The target was a helix-turn-helix protein from the Rhizobium/Agrobacterium group.

Target sequence: MKASELIQAREQLDFTQAELANRLGLPLVEIQQLESGNREISTIHVLAFDMIRLQAARERKNVATLPPDLQSLVNHLGRQLYPS

Starting antibody Fv, numbered sequentially along each chain: VH: EVQLQESGPSLVKPSQTLSLTCSVTGDSLSNRGFSWIRKFPGNKLEYMGYILWFGDTNYHPSLKSRISITRDTSKNQYYLQLNSVTTEDTATYYCARFNLDYWGQGTSVTVSS VL: DIVLTQSPATLSVTPGDSVSLSCRASQSILIFLHWYQQKSHESPRLLIKYASTLESGIPSRFSGSGSGTDFTLSINSVETEDFGMYFCQQDAQLPWTFGGGTKLEIK

In silico complex, binder last:
Amino acid sequence: MKASELIQAREQLDFTQAELANRLGLPLVEIQQLESGNREISTIHVLAFDMIRLQAARERKNVATLPPDLQSLVNHLGRQLYPS
Amino acid sequence: EVQLQESGPSLVKPSQTLSLTCSVTGDSLSNRGFSWIRKFPGNKLEYMGYILWFGDTNYHPSLKSRISITRDTSKNQYYLQLNSVTTEDTATYYCARFNLDYWGQGTSVTVSS
Amino acid sequence: DIVLTQSPATLSVTPGDSVSLSCRASQSILIFLHWYQQKSHESPRLLIKYASTLESGIPSRFSGSGSGTDFTLSINSVETEDFGMYFCQQDAQLPWTFGGGTKLEIK
């Protein structure tokens, strides 16, 4: 994940950097270093951010904000839980 | 198309409360955050505060004791209340989307006896 | 509070000129600097976000550069519709603040 992609994803949630940091349990300065490209985004950041996306989509009842791969995953799991 | 429109009084007396409404069309307060910004005479802009889609607010520290930003998601409107105004609150008031990519046309408010 | 100092206060140019507008922050704001245009009797319009990212629908003659404390908005070959006020704004640290503006006017 690139720094620009993290910025775009946070903007799609309408989170401040402080709100994102708070939800991830990270210092604000760490979010700023990740978004400026001064610190590399790791797999742990990506996985944690994907969970934040899912929680936010549930909270505001709007799955359209999820990237296509997460939407596909949710649809697949939903069909397994509620076969029709 | 996203559109924002401010409404409210153009004249308010000192010590009174300024109340403004922003009407939003083409977008939803349940999914987006929104802001109030003002422009003083002399072209100085001030970010007053915001309300996010989950209801959280943040206010400029100099305004914190007298500002309130609220919303009515069923009317798709959000509101500015500024208590105890003085002539220094004379400005053009704008509503805008949280990321400041869409702005209302602005409403001029004068605080005068 | 982070102070953003814009210079020059007024810039007089002929259409077709290339120009640069400066915004200097009182302390590092990394890349968290945004540029707006406000024409007479209009609302502000977002041009550049995060120092250098062009907003969708903004002509490619606009570009932004810089990081830390020194930022530049460049207009390559100014057009007549570009005249007006330009503001920088930071969202690195609360309270979020705007610069004092640069007026771009016809010579």
């Amino acid at each position: 994940m690139k720094a620009s992609e993290l910025i775009q994803a946070r903007e799609q949630l309408d989170f401040t950097q402080a709100e994102l940091a708070n939800r991830l349990g990270l210092p604000l300065v760490e979010i700023q270093q990740l978004e400026s490209g001064n610190r590399e985004i790791s797999t742990i950041h990506v996985l944690a951010f994907d969970m934040i996306r899912l929680q936010a989509a549930r909270e505001r009842k709007n799955v359209a904000t999820l990237p296509p791969d997460l939407q596909s995953l949710v649809n697949h799991l939903g069909r397994q839980l509620y076969p029709s | 198309e996203v559109q924002l429109q401010e409404s409210g009084p153009s004249l308010v007396k000192p010590s009174q409360t300024l109340s403004l409404t922003c009407s939003v069309t083409g977008d939803s307060l349940s999914n987006r955050g929104f802001s109030w910004i003002r422009k003083f005479p002399g072209n100085k802009l001030e970010y007053m505060g915001y309300i996010l889609w989950f209801g959280d607010t943040n206010y400029h520290p100099s305004l914190k004791s007298r500002i309130s930003i609220t919303r009515d998601t069923s009317k798709n409107q959000y509101y500015l209340q500024l208590n105890s105004v003085t002539t220094e609150d004379t400005a053009t008031y704008y509503c805008a989307r949280f990321n400041l990519d869409y702005w209302g046309q602005g409403t001029s408010v004068t605080v005068s006896s | 509070d982070i102070v953003l100092t814009q210079s020059p206060a007024t810039l007089s140019v002929t259409p077709g000129d290339s120009v640069s507008l400066s915004c200097r922050a009182s302390q590092s704001i990394l890349i968290f600097l945004h540029w707006y245009q406000q024409k007479s009797h209009e609302s502000p319009r977002l041009l550049i976000k995060y120092a250098s990212t062009l907003e969708s629908g903004i002509p490619s003659r606009f570009s932004g550069s810089g990081s830390g404390t020194d930022f530049t908005l460049s207009i390559n070959s100014v057009e007549t519709e570009d005249f007006g006020m330009y503001f920088c704004q930071q969202d690195a640290q609360l309270p979020w603040t705007f610069g004092g503006g640069t007026k771009l006017e016809i010579k």

All structures and binding effects described here were computed, and none was measured.

## Round 1

Heavy-chain L52V and F98M came first. L52 had only grazed target D14, while F98 lay against target D14 and T16. The calculation favored the pair, which became the baseline.

M98 kept both contacts, and V52 made no steady one. Heavy-chain W53 now also rested on target D14, and heavy-chain D56 was no longer close to the like charge of target E19. A flexible methionine may have fitted this target loop more easily than a rigid ring, though this round could not separate the two changes.

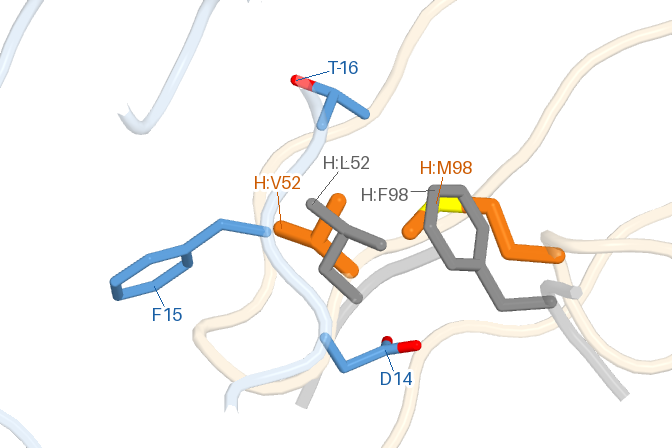
Heavy-chain F98M and L52V near target D14, F15 and T16, with old side chains gray, new ones orange and target residues blue. Here and below, any dashes link polar atoms that lie close in one sampled model; some don't hold up in repeat predictions, and the text doesn't count them.

## Round 2

Heavy-chain Y50D replaced a ring resting on target T16, and light-chain L30N replaced a leucine lying across target Q32 and S36. The result was strongly disfavored, and the baseline stood.

The antibody could not be placed reliably, so its new contacts were unknown. Both changes exchanged packing surface for a short polar group, and the aspartate may also have been unwelcome near so acidic a site.

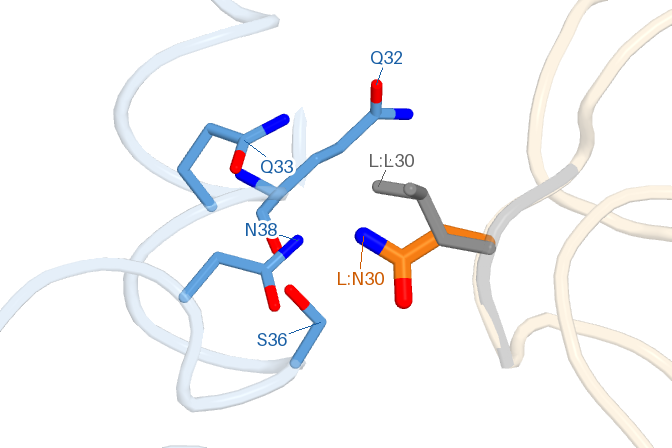
Light-chain L30N overlaid on the baseline pose, near target Q32, Q33 and S36.

## Round 3

Two light-chain neighbors changed together, as L30F and I31P. Both had touched target S36, and L30 also reached Q32. The calculation disfavored them by a wide margin.

No dependable binding mode emerged. Phenylalanine may have been too bulky against the end of this target helix, or proline may have distorted CDR-L1.

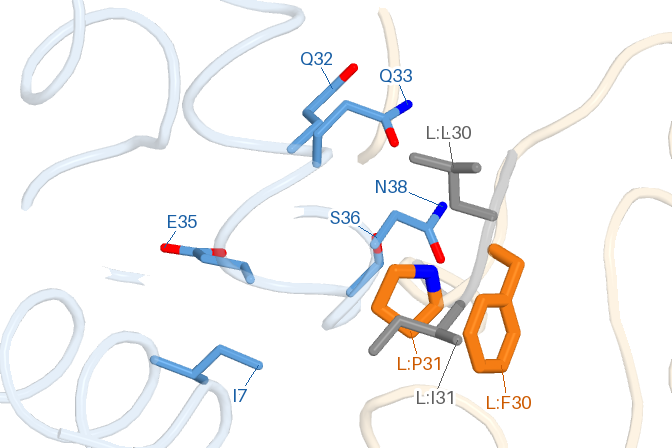
Light-chain L30F and I31P overlaid on the baseline pose, near target Q32, E35 and S36.

## Round 4

Heavy-chain R32, which formed a salt bridge with target D14, was changed alone in R32L. This was heavily disfavored.

The model no longer settled on an orientation for the antibody. Leucine cannot pair with a carboxylate, and with nothing else altered, the lost salt bridge was the likeliest cause.

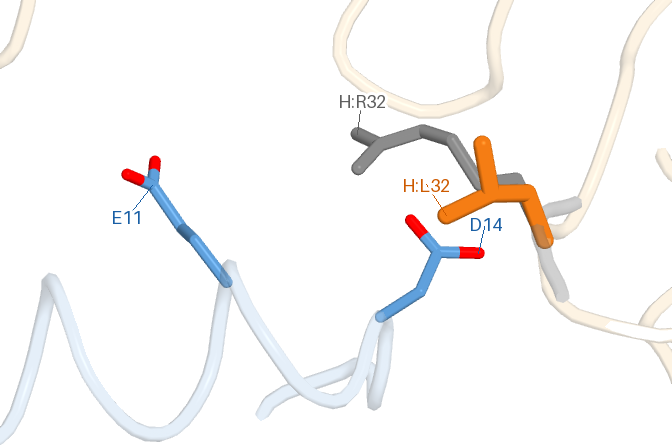
Heavy-chain R32L overlaid on the baseline pose, near target E11 and D14.

## Round 5

Heavy-chain F54P replaced the CDR-H2 ring that lay against target F15 and E19. The calculation strongly disfavored the change.

The complex was too uncertain to read contacts from. Proline both removes the aromatic surface and restricts the backbone beside heavy-chain W53, so either lost packing or an altered loop could have been responsible.

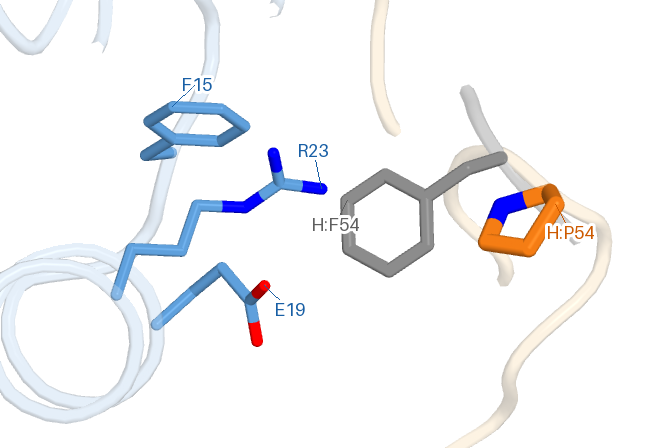
Heavy-chain F54P overlaid on the baseline pose, near target F15, E19 and R23.

## Round 6

This round combined heavy-chain N31Q, Y50V and W53R with light-chain I31Q. In the heavy chain, the N31 backbone had hydrogen-bonded to target R60, and Y50 had touched target T16. W53 had bonded to the backbone of target L13 while sitting among D14, F15, E59 and R60. Light-chain I31 had met target S36. The set was sharply disfavored.

There was no trustworthy placement. Losing the well-surrounded tryptophan and putting a positive charge near target R60 was a plausible cause, but no change was isolated.

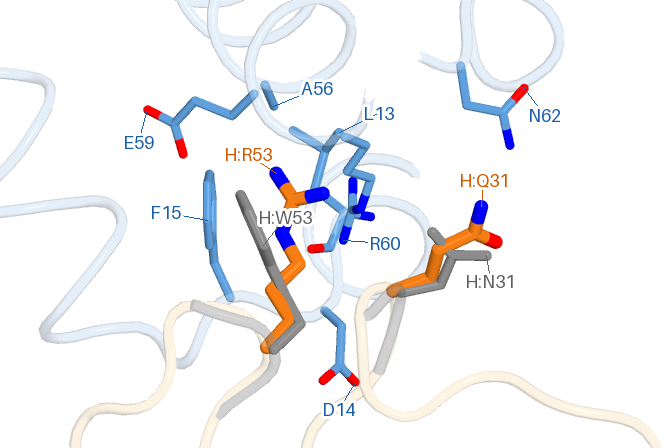
Heavy-chain W53R and N31Q overlaid on the baseline pose, near target L13, F15, E59 and R60.

## Round 7

Heavy-chain R32H was joined by light-chain L30P, F32I and D91K. The arginine had paired with target D14. In the light chain, L30 had touched target Q32 and S36, F32 had covered target Q17, Q32 and E35, and D91 had skimmed target Q17. The calculation greatly disfavored this combination.

The antibody shifted on the target. Heavy-chain H32 only brushed target D14 and R60. Light-chain K91 formed a salt bridge with target E11, while light-chain I32 and, marginally, P30 met target I7. Heavy-chain M98 lost target T16, light-chain I31 lost target S36, and light-chain Y50 lost its bond to target R10. The new charge pair apparently could not repay these losses.

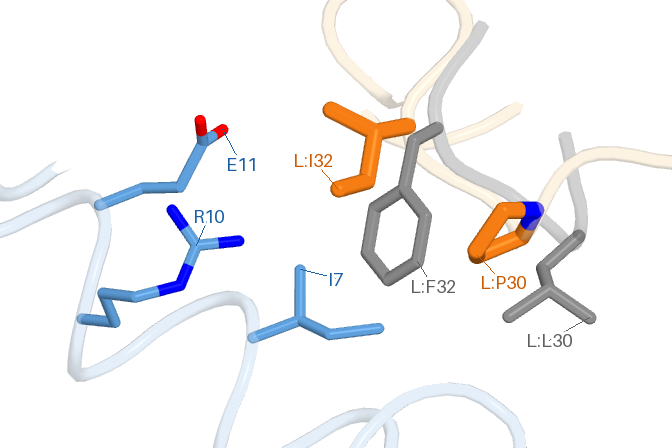
Light-chain F32I and L30P near target I7, R10 and E11, with the old binder overlaid on the new pose.

## Round 8

Heavy-chain S30Q, Y50L and M98S came with light-chain Y50K. Heavy-chain S30 had just reached target R60, while Y50 and M98 shared target T16, and M98 also met D14. Light-chain Y50 had leaned on target I7 and E11 and hydrogen-bonded to R10 and E11. The four were strongly disfavored.

No credible complex was predicted. Lysine might have complemented target E11, but removing two rings and shortening the methionine probably stripped away too much packing.

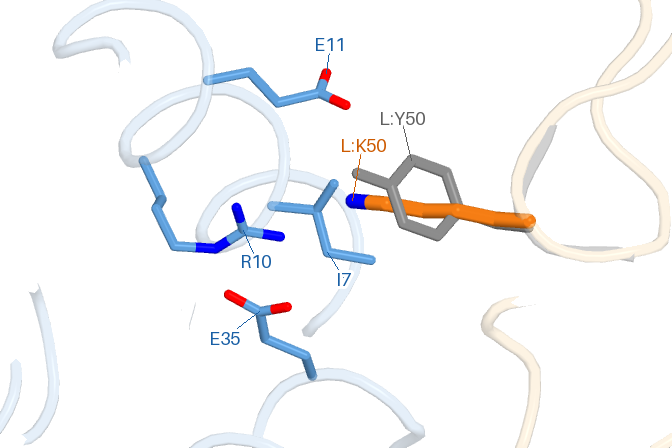
Light-chain Y50K overlaid on the baseline pose, near target I7, R10, E11 and E35.

## Round 9

Heavy-chain M98F restored the starting residue where methionine touched target D14 and T16. The calculation disfavored the reversal, so M98 stayed.

The ring kept both contacts and added target F15, but heavy-chain W53 lost its packing against target D14. This isolated a benefit of methionine, which perhaps left room for the target loop to settle against the tryptophan. Touching more residues did not make phenylalanine a better fit.

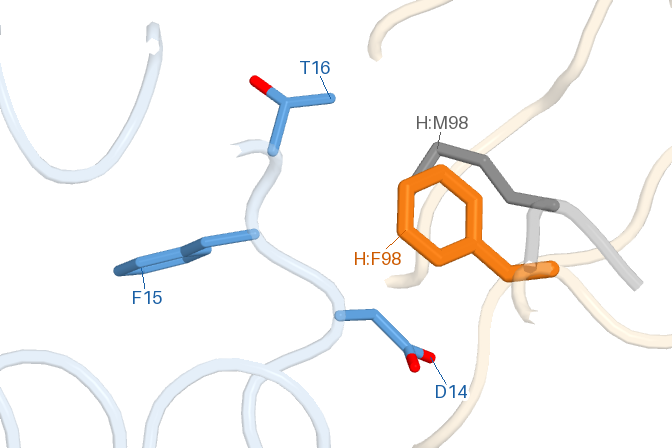
Heavy-chain M98F near target D14, F15 and T16.

## Round 10

Heavy-chain V52N altered a CDR-H2 residue that had no lasting contact with the target. It was favored by the calculation and entered the baseline.

N52 lay against target E19 and hydrogen-bonded to it, and heavy-chain W53 gained a bond to the backbone of target D14. The likely advantage was that a small, neutral amide could donate a hydrogen bond to the glutamate, which neither valine nor leucine could do.

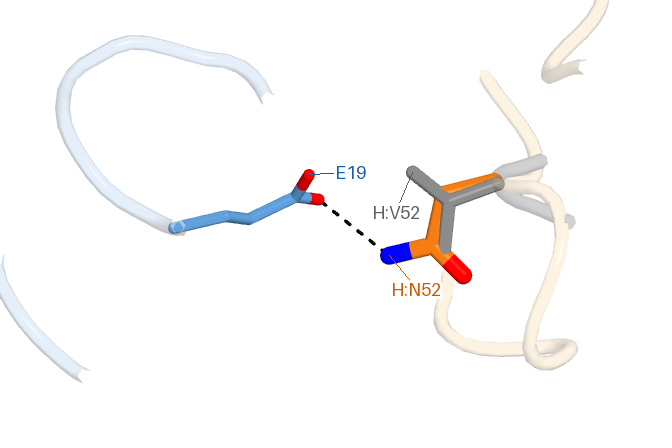
Heavy-chain V52N beside target E19.

## Round 11

Heavy-chain G33R and W53E were combined with light-chain L30V and F32N. The glycine backbone had bonded to target D14, and the tryptophan had bridged target L13, D14 and F15 to A56, E59 and R60. The light-chain pair had covered target Q17, Q32, E35 and S36. The calculation disfavored the variant heavily.

Its position on the target was unresolved. Arginine may not have fitted where glycine approached so closely, and glutamate would have put negative charge near target D14 and E59.

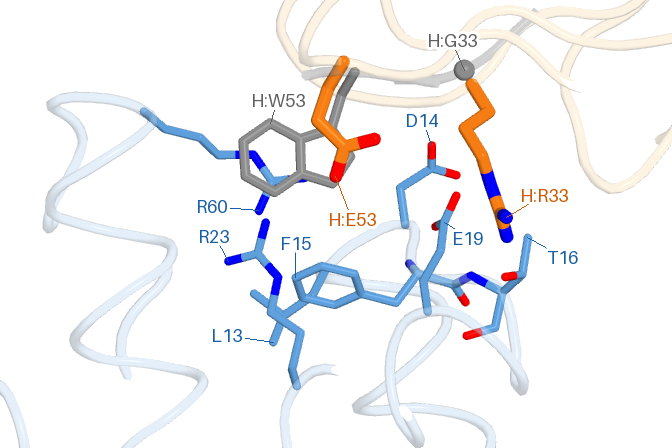
Heavy-chain W53E and G33R overlaid on the baseline pose, near target L13, D14, F15 and R60.

## Round 12

Heavy-chain N52D and M98W changed the amide bonded to target E19 and the methionine against target D14 and T16. Together they were strongly disfavored.

The prediction gave no reliable arrangement. Aspartate would be expected to repel target E19, and tryptophan may have crowded a position where phenylalanine was already less suitable than methionine.

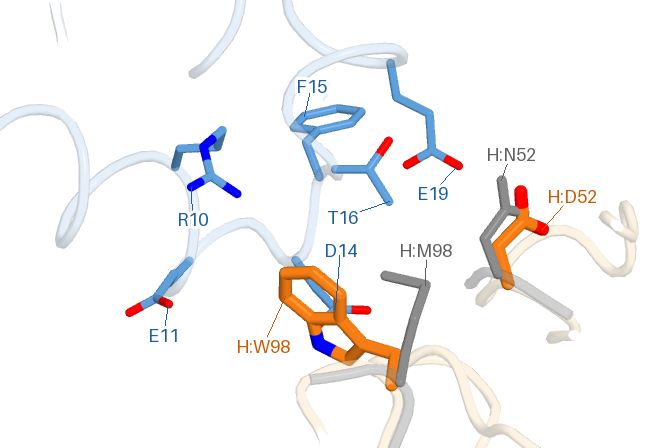
Heavy-chain M98W and N52D overlaid on the baseline pose, near target D14, T16 and E19.

## Round 13

Heavy-chain L29V, N31Q and F54Y came with light-chain F32N. In the heavy chain, L29 had made no steady contact, N31 had bonded through its backbone to target R60, and F54 had touched target F15 and E19. Light-chain F32 had covered target Q17, Q32 and E35. The calculation favored the set, and all four were carried forward.

Heavy-chain Q31 kept the backbone bond, lay along target R60, and added hydrogen bonds to that residue's backbone and to target N62. Heavy-chain Y54 met target F15 and R23, while V29 still had no steady contact. Light-chain N32 hydrogen-bonded to target Q17, and light-chain K49 gained a salt bridge with target E11, although heavy-chain W53 lost its bond to the target D14 backbone.

The added polar contacts plausibly helped, but no single change could be credited. Heavy-chain N31Q and light-chain F32N had both appeared in disfavored sets, which showed how little a combined result said about each member.

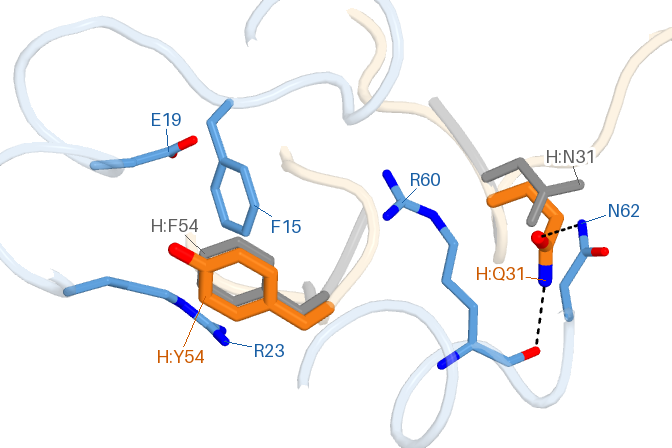
Heavy-chain F54Y and N31Q near target F15, R23, R60 and N62.

## Round 14

Heavy-chain Y50L and Y54V were paired with light-chain I31Q and Y50E. Heavy-chain Y50 had touched target T16 and by now also bonded to E19, while heavy-chain Y54 met target F15 and R23. Light-chain I31 had touched target S36, and light-chain Y50 had engaged target I7 and R10. This variant was disfavored by a large margin.

No convincing complex formed in the model. Three tyrosines had gone at once, and the new glutamate may have been repelled by target E11.

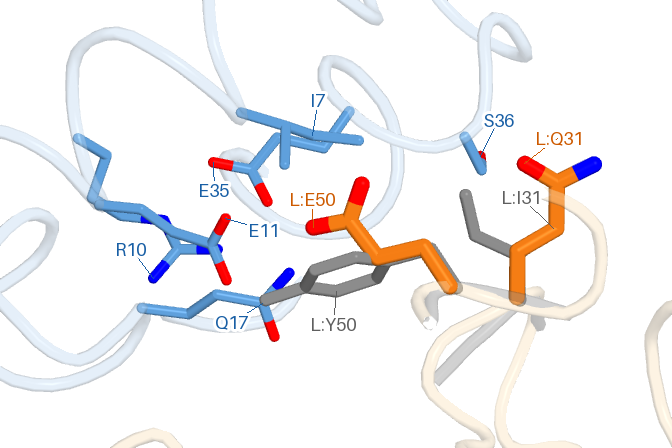
Light-chain Y50E and I31Q overlaid on the baseline pose, near target I7, R10, E11 and S36.

## Round 15

Heavy-chain R32L returned, this time with light-chain W96F. The arginine had lain against target D14 in a salt bridge, and the tryptophan had touched target T16. The calculation strongly disfavored the pair.

The binding geometry was uncertain. As in round 4, losing the salt bridge could have been enough, so little could be concluded about the smaller light-chain ring.

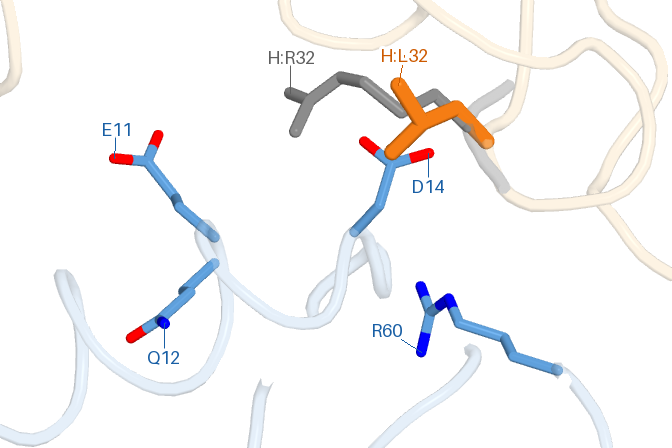
Heavy-chain R32L overlaid on the baseline pose, near target E11, D14 and R60.

## Round 16

Heavy-chain Y50F and Y54T accompanied light-chain L30H and W96R. Heavy-chain Y50 had engaged target T16 and E19, and Y54 had met target F15 and R23. Light-chain L30 had spanned target Q32, Q33 and S36, and W96 had rested on target T16. The combination was heavily disfavored.

The antibody could not be positioned with confidence. Phenylalanine lacked the hydroxyl for bonding to target E19, and two other aromatic contacts were replaced by polar or charged side chains, so several losses may have added up.

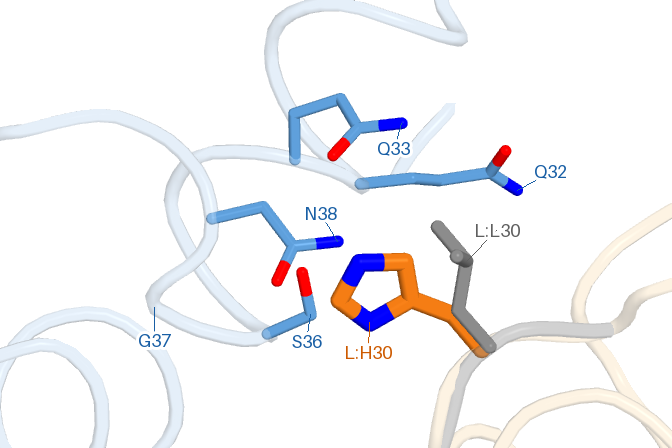
Light-chain L30H overlaid on the baseline pose, near target Q32, Q33 and S36.

## The resulting design

The best design was the baseline from round 13, which the calculation strongly favored over the start. It carried heavy-chain L29V, N31Q, L52N, F54Y and F98M, and light-chain F32N.

Final sequence: VH: EVQLQESGPSLVKPSQTLSLTCSVTGDSVSQRGFSWIRKFPGNKLEYMGYINWYGDTNYHPSLKSRISITRDTSKNQYYLQLNSVTTEDTATYYCARMNLDYWGQGTSVTVSS VL: DIVLTQSPATLSVTPGDSVSLSCRASQSILINLHWYQQKSHESPRLLIKYASTLESGIPSRFSGSGSGTDFTLSINSVETEDFGMYFCQQDAQLPWTFGGGTKLEIK

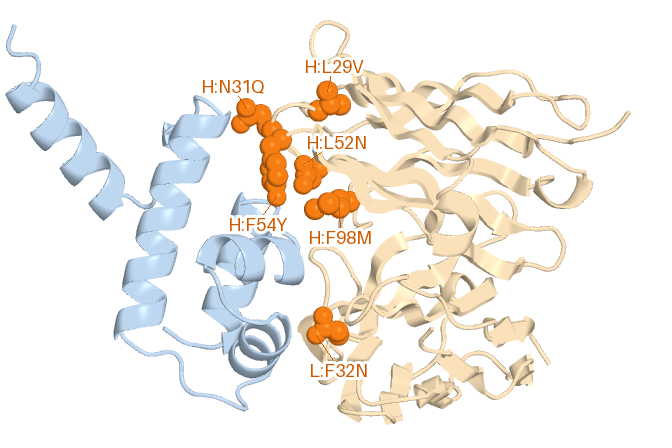
The whole final complex, with the target pale blue, the binder pale orange and side chains that differ from the start as orange spheres.

The predictions favored a heavy chain fitted closely around the target loop of D14, F15 and T16. That meant arginine at 32 to pair with target D14, methionine in preference to phenylalanine at 98, and a neutral hydrogen-bond donor at 52 for target E19. An aromatic ring at 54, against target F15, was much preferred to proline. Each of these preferences had the support of a single change.

From combined changes, and so less certainly, the predictions favored heavy-chain Q31 reaching target R60 and N62, a small G33, and aromatic Y50 and W53. In the light chain, they favored aliphatic L30 and I31 near target S36, an amide at 32 for target Q17, Y50 against target I7 and R10, and W96 on target T16. They disfavored designs that put proline in the contact loops, placed acids near target E11, D14 or E19, or removed several aromatic contacts at once.